# Editing an antibody against QuuD

How does an antibody grip a surface where charged side chains, small hydroxyls and exposed backbone lie among aromatic rings and methionines? It must cover the greasy groups while replacing the hydrogen bonds that polar groups make with water. That is the problem posed by this site on the prophage antitermination protein Q homolog QuuD of Escherichia coli. All structures and binding outcomes here come from computation, not measurement.

Target: MRDIQMVLERWGAWAANNHEDVTWSSIAAGFKGLITSKVKSRPQCCDDDAMIICGCMARLKKNNSDLHDLLVDYYVVGMTFMSLAGKHCCSDGYIGKRLQKAEGIIEGMLMALDIRLEMDIVVNNSN

Starting antibody Fv: VH: QITLKESGPTLVKPTQTLTLTCTFSGFDLDSPHMDVSWIRQPPGKALEWLASIDQNDYKYYNPSLKSRLTVTKDTSKNQVVLTMTNMDPVDTATYYCARAHRRLLDYWGQGTLVTVSS VL: DIQMTQSPSSLSTSVGDRVTITCRASQDIDDNLAWYQQKPGKAPKLLIYDADTLQSGVASRFSGSGSGTDFTFTISSLQPEDVATYFCQQYSYSPYTFGQGTKLEIK

Computed backbone of the complex, before any changes:
Amino acid sequence: MRDIQMVLERWGAWAANNHEDVTWSSIAAGFKGLITSKVKSRPQCCDDDAMIICGCMARLKKNNSDLHDLLVDYYVVGMTFMSLAGKHCCSDGYIGKRLQKAEGIIEGMLMALDIRLEMDIVVNNSN
Amino acid sequence: QITLKESGPTLVKPTQTLTLTCTFSGFDLDSPHMDVSWIRQPPGKALEWLASIDQNDYKYYNPSLKSRLTVTKDTSKNQVVLTMTNMDPVDTATYYCARAHRRLLDYWGQGTLVTVSS
Amino acid sequence: DIQMTQSPSSLSTSVGDRVTITCRASQDIDDNLAWYQQKPGKAPKLLIYDADTLQSGVASRFSGSGSGTDFTFTISSLQPEDVATYFCQQYSYSPYTFGQGTKLEIK
């Protein structure tokens, strides 16, 4: 079983550090202006994995922009549950459930396409 | 390895201000979704969340105690500081700092007992 | 604030027995509930989150169930090292609040 939370953490770190790089596609550029400079020390995924995840994110945005935005706010911007609950005027528990749903959709996309990531090896060894 | 340790006075007189320092290692408070929380436990009573501070320097306080609490951080020293004003004997408790991730307190300090007494 | 009420407040039982502790929330918290173990003189340790999910590295004799307002923590076969106080905590609504604890002893 893939650790989708770890995958998205590493992708989020990549996205946070690569938002100014024009060569990484319009998907990564879409995060421009959301990111603080404080996120540079986080472990990142490789560029190939990041492009795969960015593709999944683009599909999610097309089909459910609210869940896409939630993943960006959480994994790329680094907002806490308390901040997200305040932004959306809801409970921290509701944010948690919506986040789990969004994570499951991305994991389902990866499973349906039989995608293997370089970071899957790192996750398995960490366990 | 992730560790946290509380330090500060163990005896405080009523009306004085308590200052406690949490020194941590093994993680960086600049990491997203991580916050450091202060929790206390009066003898024989339930744990009570006091305050949290996140990577963006946003501060969260228990509303019942908000007027008495201040939390700050110094990321260069890996420290979080809690200040609690106007201490009273009912504030006698073991004070913990802990790391929170996804709302879960996954690593705790050993705690420090603070006694408020004349 | 959401009040968390545990029952019983203390429990004395024998090694190998099944232990059951309950926790009731004053409002619906869905499954946003954790169980902690606190041994004497030590900090709490997270055992279970999301009501029924075992934390990594925690023994399989520990389990949890419930949703909404009524939750149950179970030790399937009590071991000597399980002597501790057990707390529930809700994290659906800030401020996150804790149960008063259940002190578990071996008879």

Numbering is sequential along each chain. Antibody residues are marked heavy or light; all others are the target's. Each trial is compared with the parent, the best design so far.

## Trial 1: heavy P32D/R103I, light S92K

Heavy P32 rests against target R42, and heavy R103 against F81 and D92. Light S92 makes backbone hydrogen bonds with target D92 and G93.

Predicted binding is about unchanged, so the parent stays. The isoleucine covers the same residues as the arginine, and heavy S31 and H33 engage target R42 as the aspartate lets go, perhaps compensating.

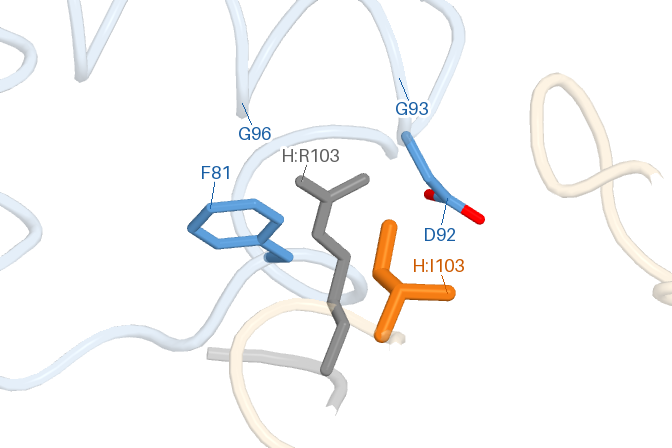
Heavy R103I beside target F81 and D92, with the old side chain gray, the new one orange and target residues blue. Dashes in these pictures mark polar contacts in a single prediction; the text counts only contacts that most of the models share.

## Trial 2: heavy Q55N/Y60F

Heavy Q55 only grazes the target, including G78. Heavy Y60 hydrogen-bonds to target T80 and S83 and leans on M82.

The calculation favors the pair, which is carried forward. The asparagine bonds to the target G78 backbone, the phenylalanine lies against M82 and S83, and heavy D54 takes over the hydrogen bonds to T80 and S83. Polar partners may be better matched this way, though neither edit is tested alone.

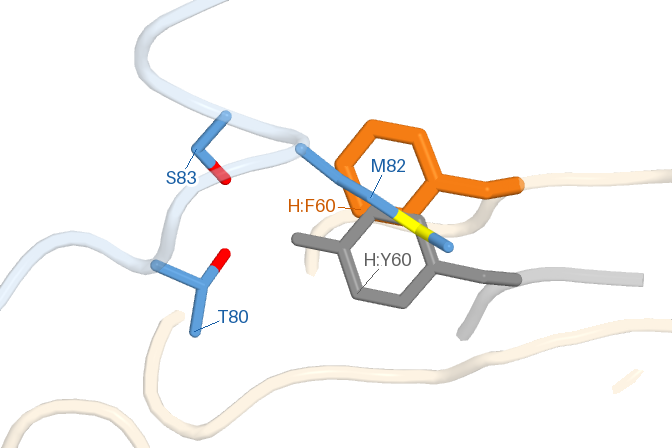
Heavy Y60F with target T80, M82 and S83.

## Trial 3: heavy H33R/R103G

Heavy H33 hydrogen-bonds to target E9 and the backbones of Y74 and G78. Heavy R103 touches target F81.

The predicted effect is neutral, and the parent stands. Heavy R33 keeps the backbone bonds and forms a salt bridge with target E9. Repulsion from nearby R42, or the glycine's lack of contact, may offset that gain.

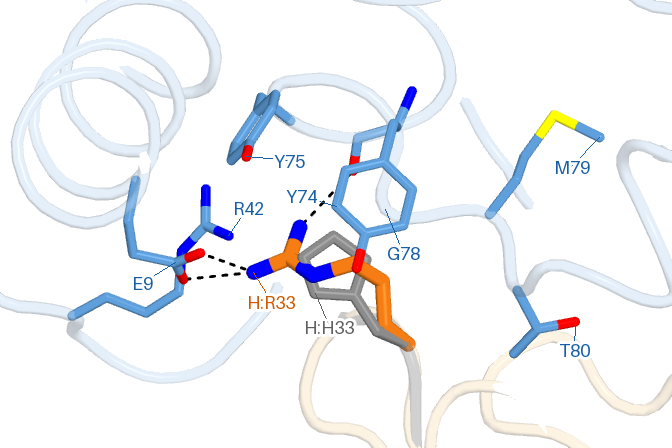
Heavy H33R among target E9, R42, Y74 and G78.

## Trial 4: heavy P32M/R103Y

In the parent, heavy P32 sits against target R42 and G78, and heavy R103 against F81.

These edits are predicted to diminish binding greatly. The antibody cannot be placed reliably, so no contacts explain the loss. Proline restricts its backbone, and a flexible methionine might unsettle the loop, but that is conjecture.

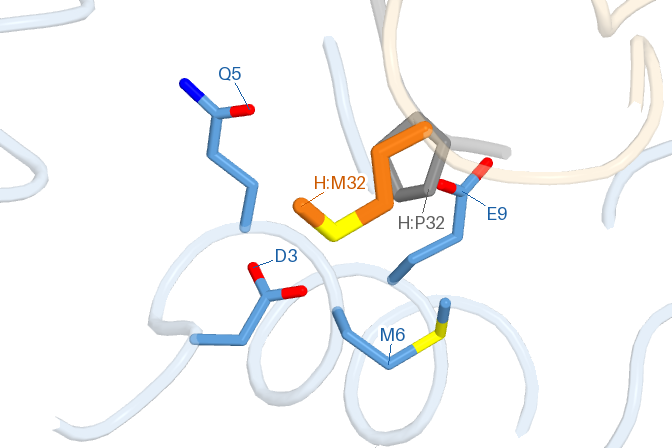
Heavy P32M near target D3, Q5, M6 and E9, with the old binder laid onto the new pose.

## Trial 5: heavy Y58N/R103Y, light S92D

Heavy Y58 brushes target S83, heavy R103 contacts F81, and light S92 pairs with the backbone of target D92 and G93.

The combination is disfavored by the calculation. Yet each new residue adds hydrogen bonding: heavy N58 to target S83, heavy Y103 to the target D92 backbone, and light D92 to target S91. The contacts leave the loss unexplained, although new bonds need not repay the cost of displacing water.

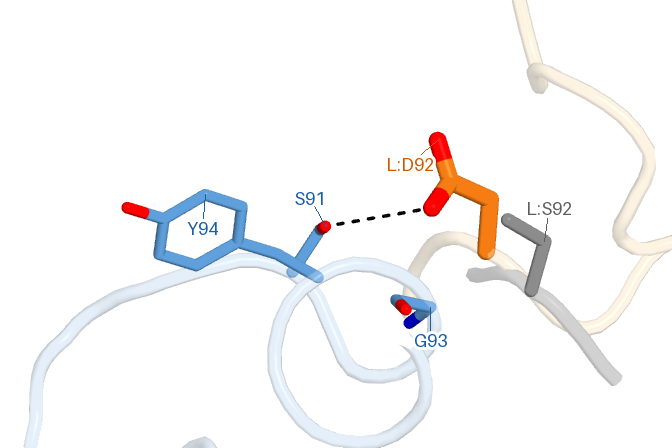
Light S92D with target S91, G93 and Y94.

## Trial 6: heavy H33L/D54Q/N55Y

All three original residues make hydrogen bonds: heavy H33 to target E9, Y74 and G78, heavy D54 to T80 and S83, and heavy N55 to G78.

The predicted effect is negative. The leucine offers only packing, the glutamine bonds to the target G78 backbone, and the tyrosine shifts toward G33, T36 and S37. Dismantling the original polar network probably costs more than these contacts return.

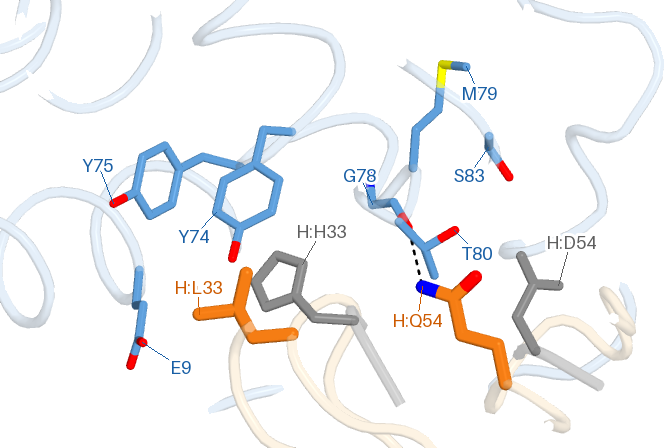
Heavy H33L/D54Q with target E9, Y74, G78, T80 and S83.

## Trial 7: heavy H33G/Y58D/R103H

Heavy H33 bonds to target E9, Y74 and G78, heavy Y58 skims S83, and heavy R103 meets F81.

The calculation finds little difference, and the parent is kept. The glycine makes scant contact, but heavy P32 settles against target Y74 and Y75, the aspartate bonds to S83, and the new histidine retains F81. Neighbors may thus cover for a missing side chain.

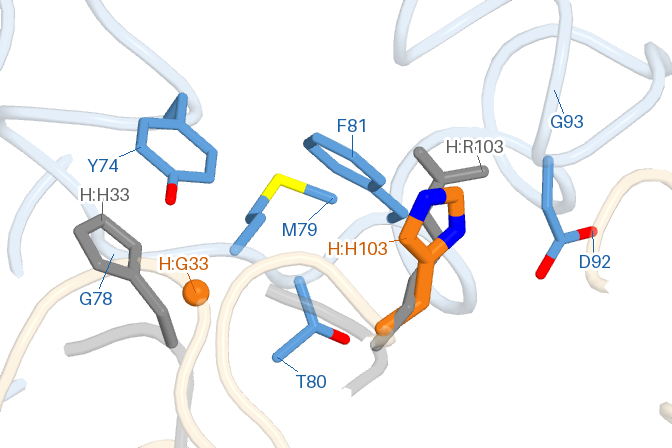
Heavy H33G/R103H with target Y74, G78, F81 and D92.

## Trial 8: heavy P32D/N55Y/F60N

Heavy P32 touches target R42 and G78, heavy N55 bonds to the G78 backbone, and heavy F60 covers M82 and S83.

Binding is predicted to diminish. The aspartate bonds to target S41 and the tyrosine to the V77 backbone, while heavy N60 still touches M82. However, heavy W49 leaves target M82 and heavy H33 loses its G78 backbone bond. Poorer aromatic cover for the methionine is one plausible cause.

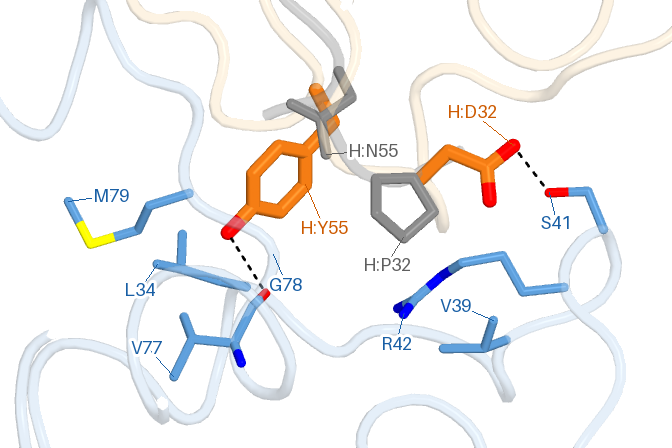
Heavy P32D/N55Y with target L34, S41, R42, V77 and G78.

## Trial 9: heavy H33M/R103S

The heavy H33 side chain bonds to target E9 and the Y74 backbone, while heavy R103 lies against F81.

The calculation slightly disfavors this pair. The methionine preserves packing and the backbone bond to target G78, and the serine bonds to target D92. The small cost may reflect lost hydrogen bonds, including that between heavy D54 and target T80.

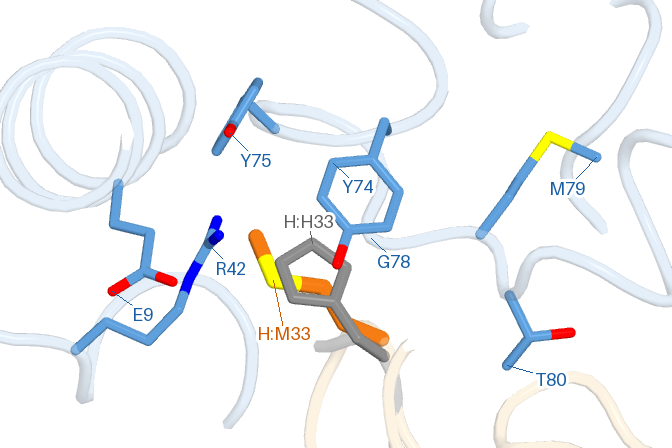
Heavy H33M with target E9, Y74, Y75 and G78.

## Trial 10: heavy H33R/D35Q, light S92D

Heavy H33 engages target E9, Y74 and G78, heavy D35 has no lasting contact, and light S92 bonds to the backbone of target D92 and G93.

Together the edits are predicted to boost binding, and they enter the parent. The arginine gives up target E9 but bonds to the backbones of Y74, Y75 and G78. The glutamine grazes T80 and M82, and light D92 keeps its backbone bonds. Heavy H33R and light S92D brought no gain in earlier combinations, so removing a charge near target M82 may matter, though no trial isolates it.

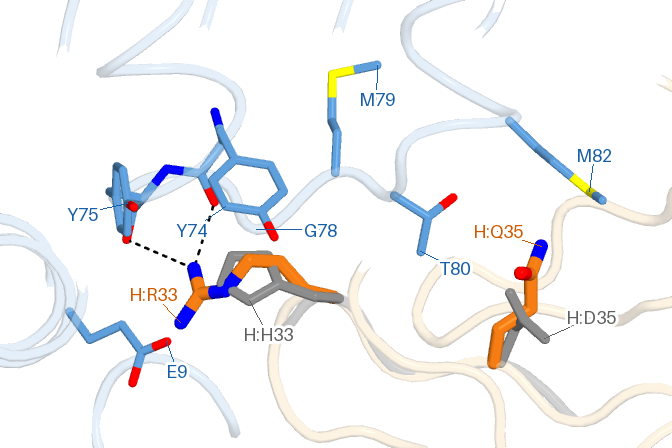
Heavy H33R/D35Q with target Y74, Y75, G78, T80 and M82.

## Trial 11: heavy N56L/L105F, light Y93D

Heavy N56 lightly touches target T36, G78 and M79, heavy L105 has no stable target partner, and light Y93 rests on S91.

Predicted binding hardly moves, leaving the parent in place. The leucine gains packing against target M79, while light D93 keeps S91 but approaches target D92. Added packing and charge repulsion may cancel.

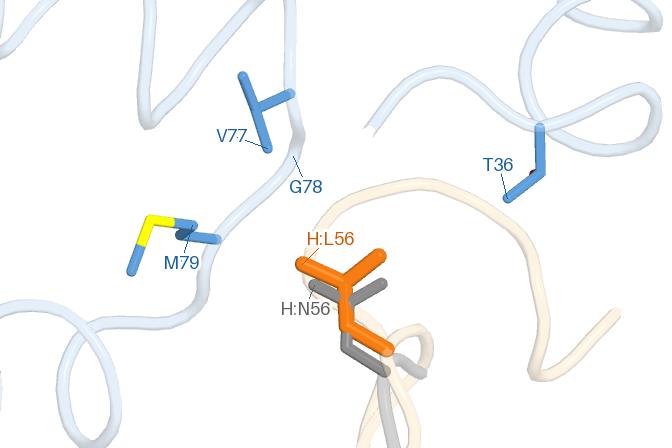
Heavy N56L near target T36, G78 and M79.

## Trial 12: heavy R103S/L104T

Heavy R103 contacts target F81, whereas heavy L104 makes no consistent contact.

The calculation neither favors nor disfavors the edits, and they are set aside. The serine scarcely reaches target F81 and D92, and the threonine remains uninvolved. This arginine's packing appears dispensable.

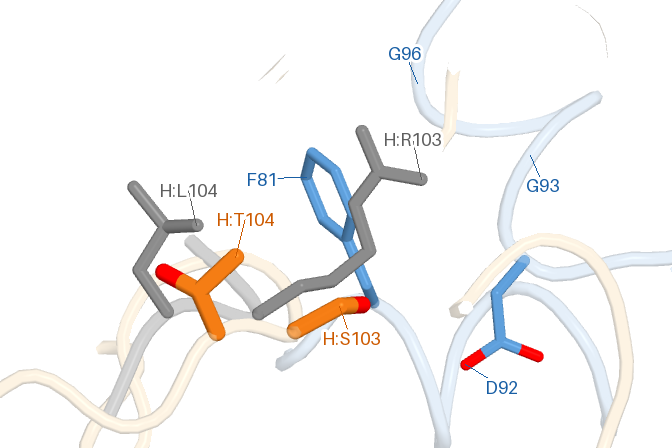
Heavy R103S/L104T near target F81 and D92.

## Trial 13: heavy M34E/R103S, light S94T

Heavy M34 grazes target T80, heavy R103 leans on F81, and light S94 brushes target D92.

The predicted effect is positive, making this the parent. All three new residues make only marginal contact. Elsewhere, heavy Q35 and S52 close against target M82, and light D31 replaces light D30 in a salt bridge to K97. The benefit may be indirect, but similar shifts brought no gain in trial 12, so the contacts explain it poorly.

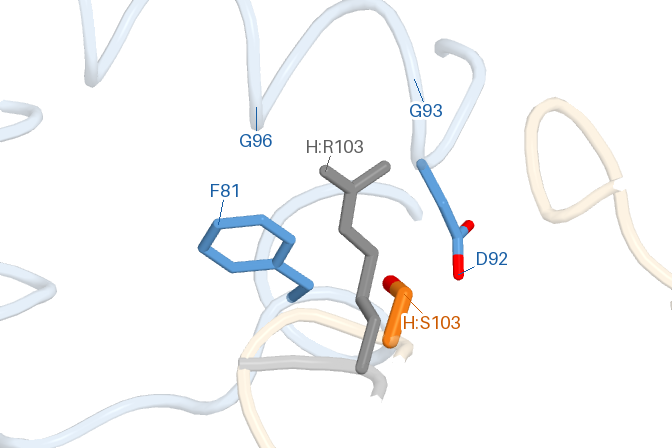
Heavy R103S with target F81, D92, G93 and G96.

## Trial 14: heavy Q35I/D54S, light D31E

Heavy Q35 touches target M82, heavy D54 hydrogen-bonds to T80 and S83, and light D31 pairs with K97.

This set is strongly disfavored by the calculation. The isoleucine lies against target T80 and M82, but the serine loses the hydrogen bonds and the glutamate loses the salt bridge. Those polar losses are the likely cause, though their shares cannot be separated.

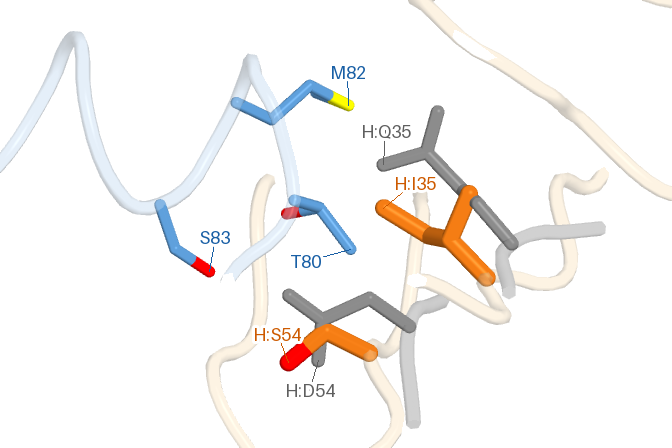
Heavy Q35I/D54S with target T80, M82 and S83.

## Trial 15: heavy N55D, light Y93Q

Heavy N55 bonds to the target G78 backbone, and light Y93 sits against S91.

The pair is predicted to diminish binding. The glutamine retains target S91, but the aspartate turns to K38 for a salt bridge, and heavy D54 loses its bond to T80. Unlike asparagine, a charged aspartate side chain cannot donate a hydrogen bond, which may help draw the loop away.

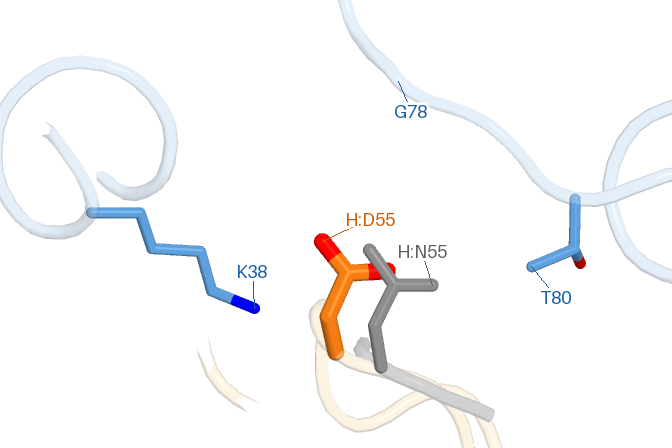
Heavy N55D with target K38, G78 and T80.

## The final design

The best design comes from trial 13 and carries heavy H33R/M34E/D35Q/Q55N/Y60F/R103S and light S92D/S94T. Its predicted binding is far better than the starting antibody's, and its interface is modelled with confidence.

Final Fv: VH: QITLKESGPTLVKPTQTLTLTCTFSGFDLDSPREQVSWIRQPPGKALEWLASIDNNDYKFYNPSLKSRLTVTKDTSKNQVVLTMTNMDPVDTATYYCARAHRSLLDYWGQGTLVTVSS VL: DIQMTQSPSSLSTSVGDRVTITCRASQDIDDNLAWYQQKPGKAPKLLIYDADTLQSGVASRFSGSGSGTDFTFTISSLQPEDVATYFCQQYDYTPYTFGQGTKLEIK

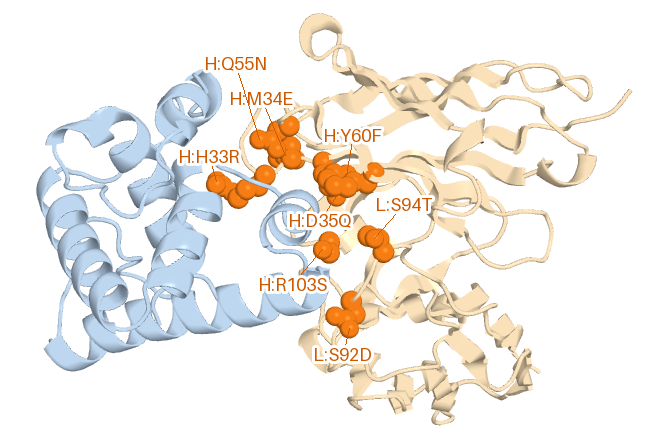
The final complex, with the target pale blue, the binder pale orange and side chains that differ from the start as orange spheres.

## What this target wants

The predictions favor aromatic cover for target M82, supplied by heavy W49, heavy F60 and light Y96, with neutral heavy Q35 and S52 alongside. Next to it they favor short polar side chains: aspartate at heavy 54 for target T80 and S83, and asparagine at heavy 55 for the G78 backbone.

Arginine at heavy 33 suits the target backbone around Y74 and Y75, although this position tolerates alternatives. Heavy R102, never edited, contacts the target's aromatic rings and pairs with E103. Light D31 and D50 meet target K97 and Q100 respectively, while the backbone at light 92 pairs with target D92 and G93. Heavy 103 can be small.

The predictions argue against combinations that replace heavy D54 or N55, remove the ring at heavy 60, or join methionine at heavy 32 with tyrosine at heavy 103. They favor preserving the network around target G78 to S83 over trading it for peripheral contacts such as a salt bridge to K38.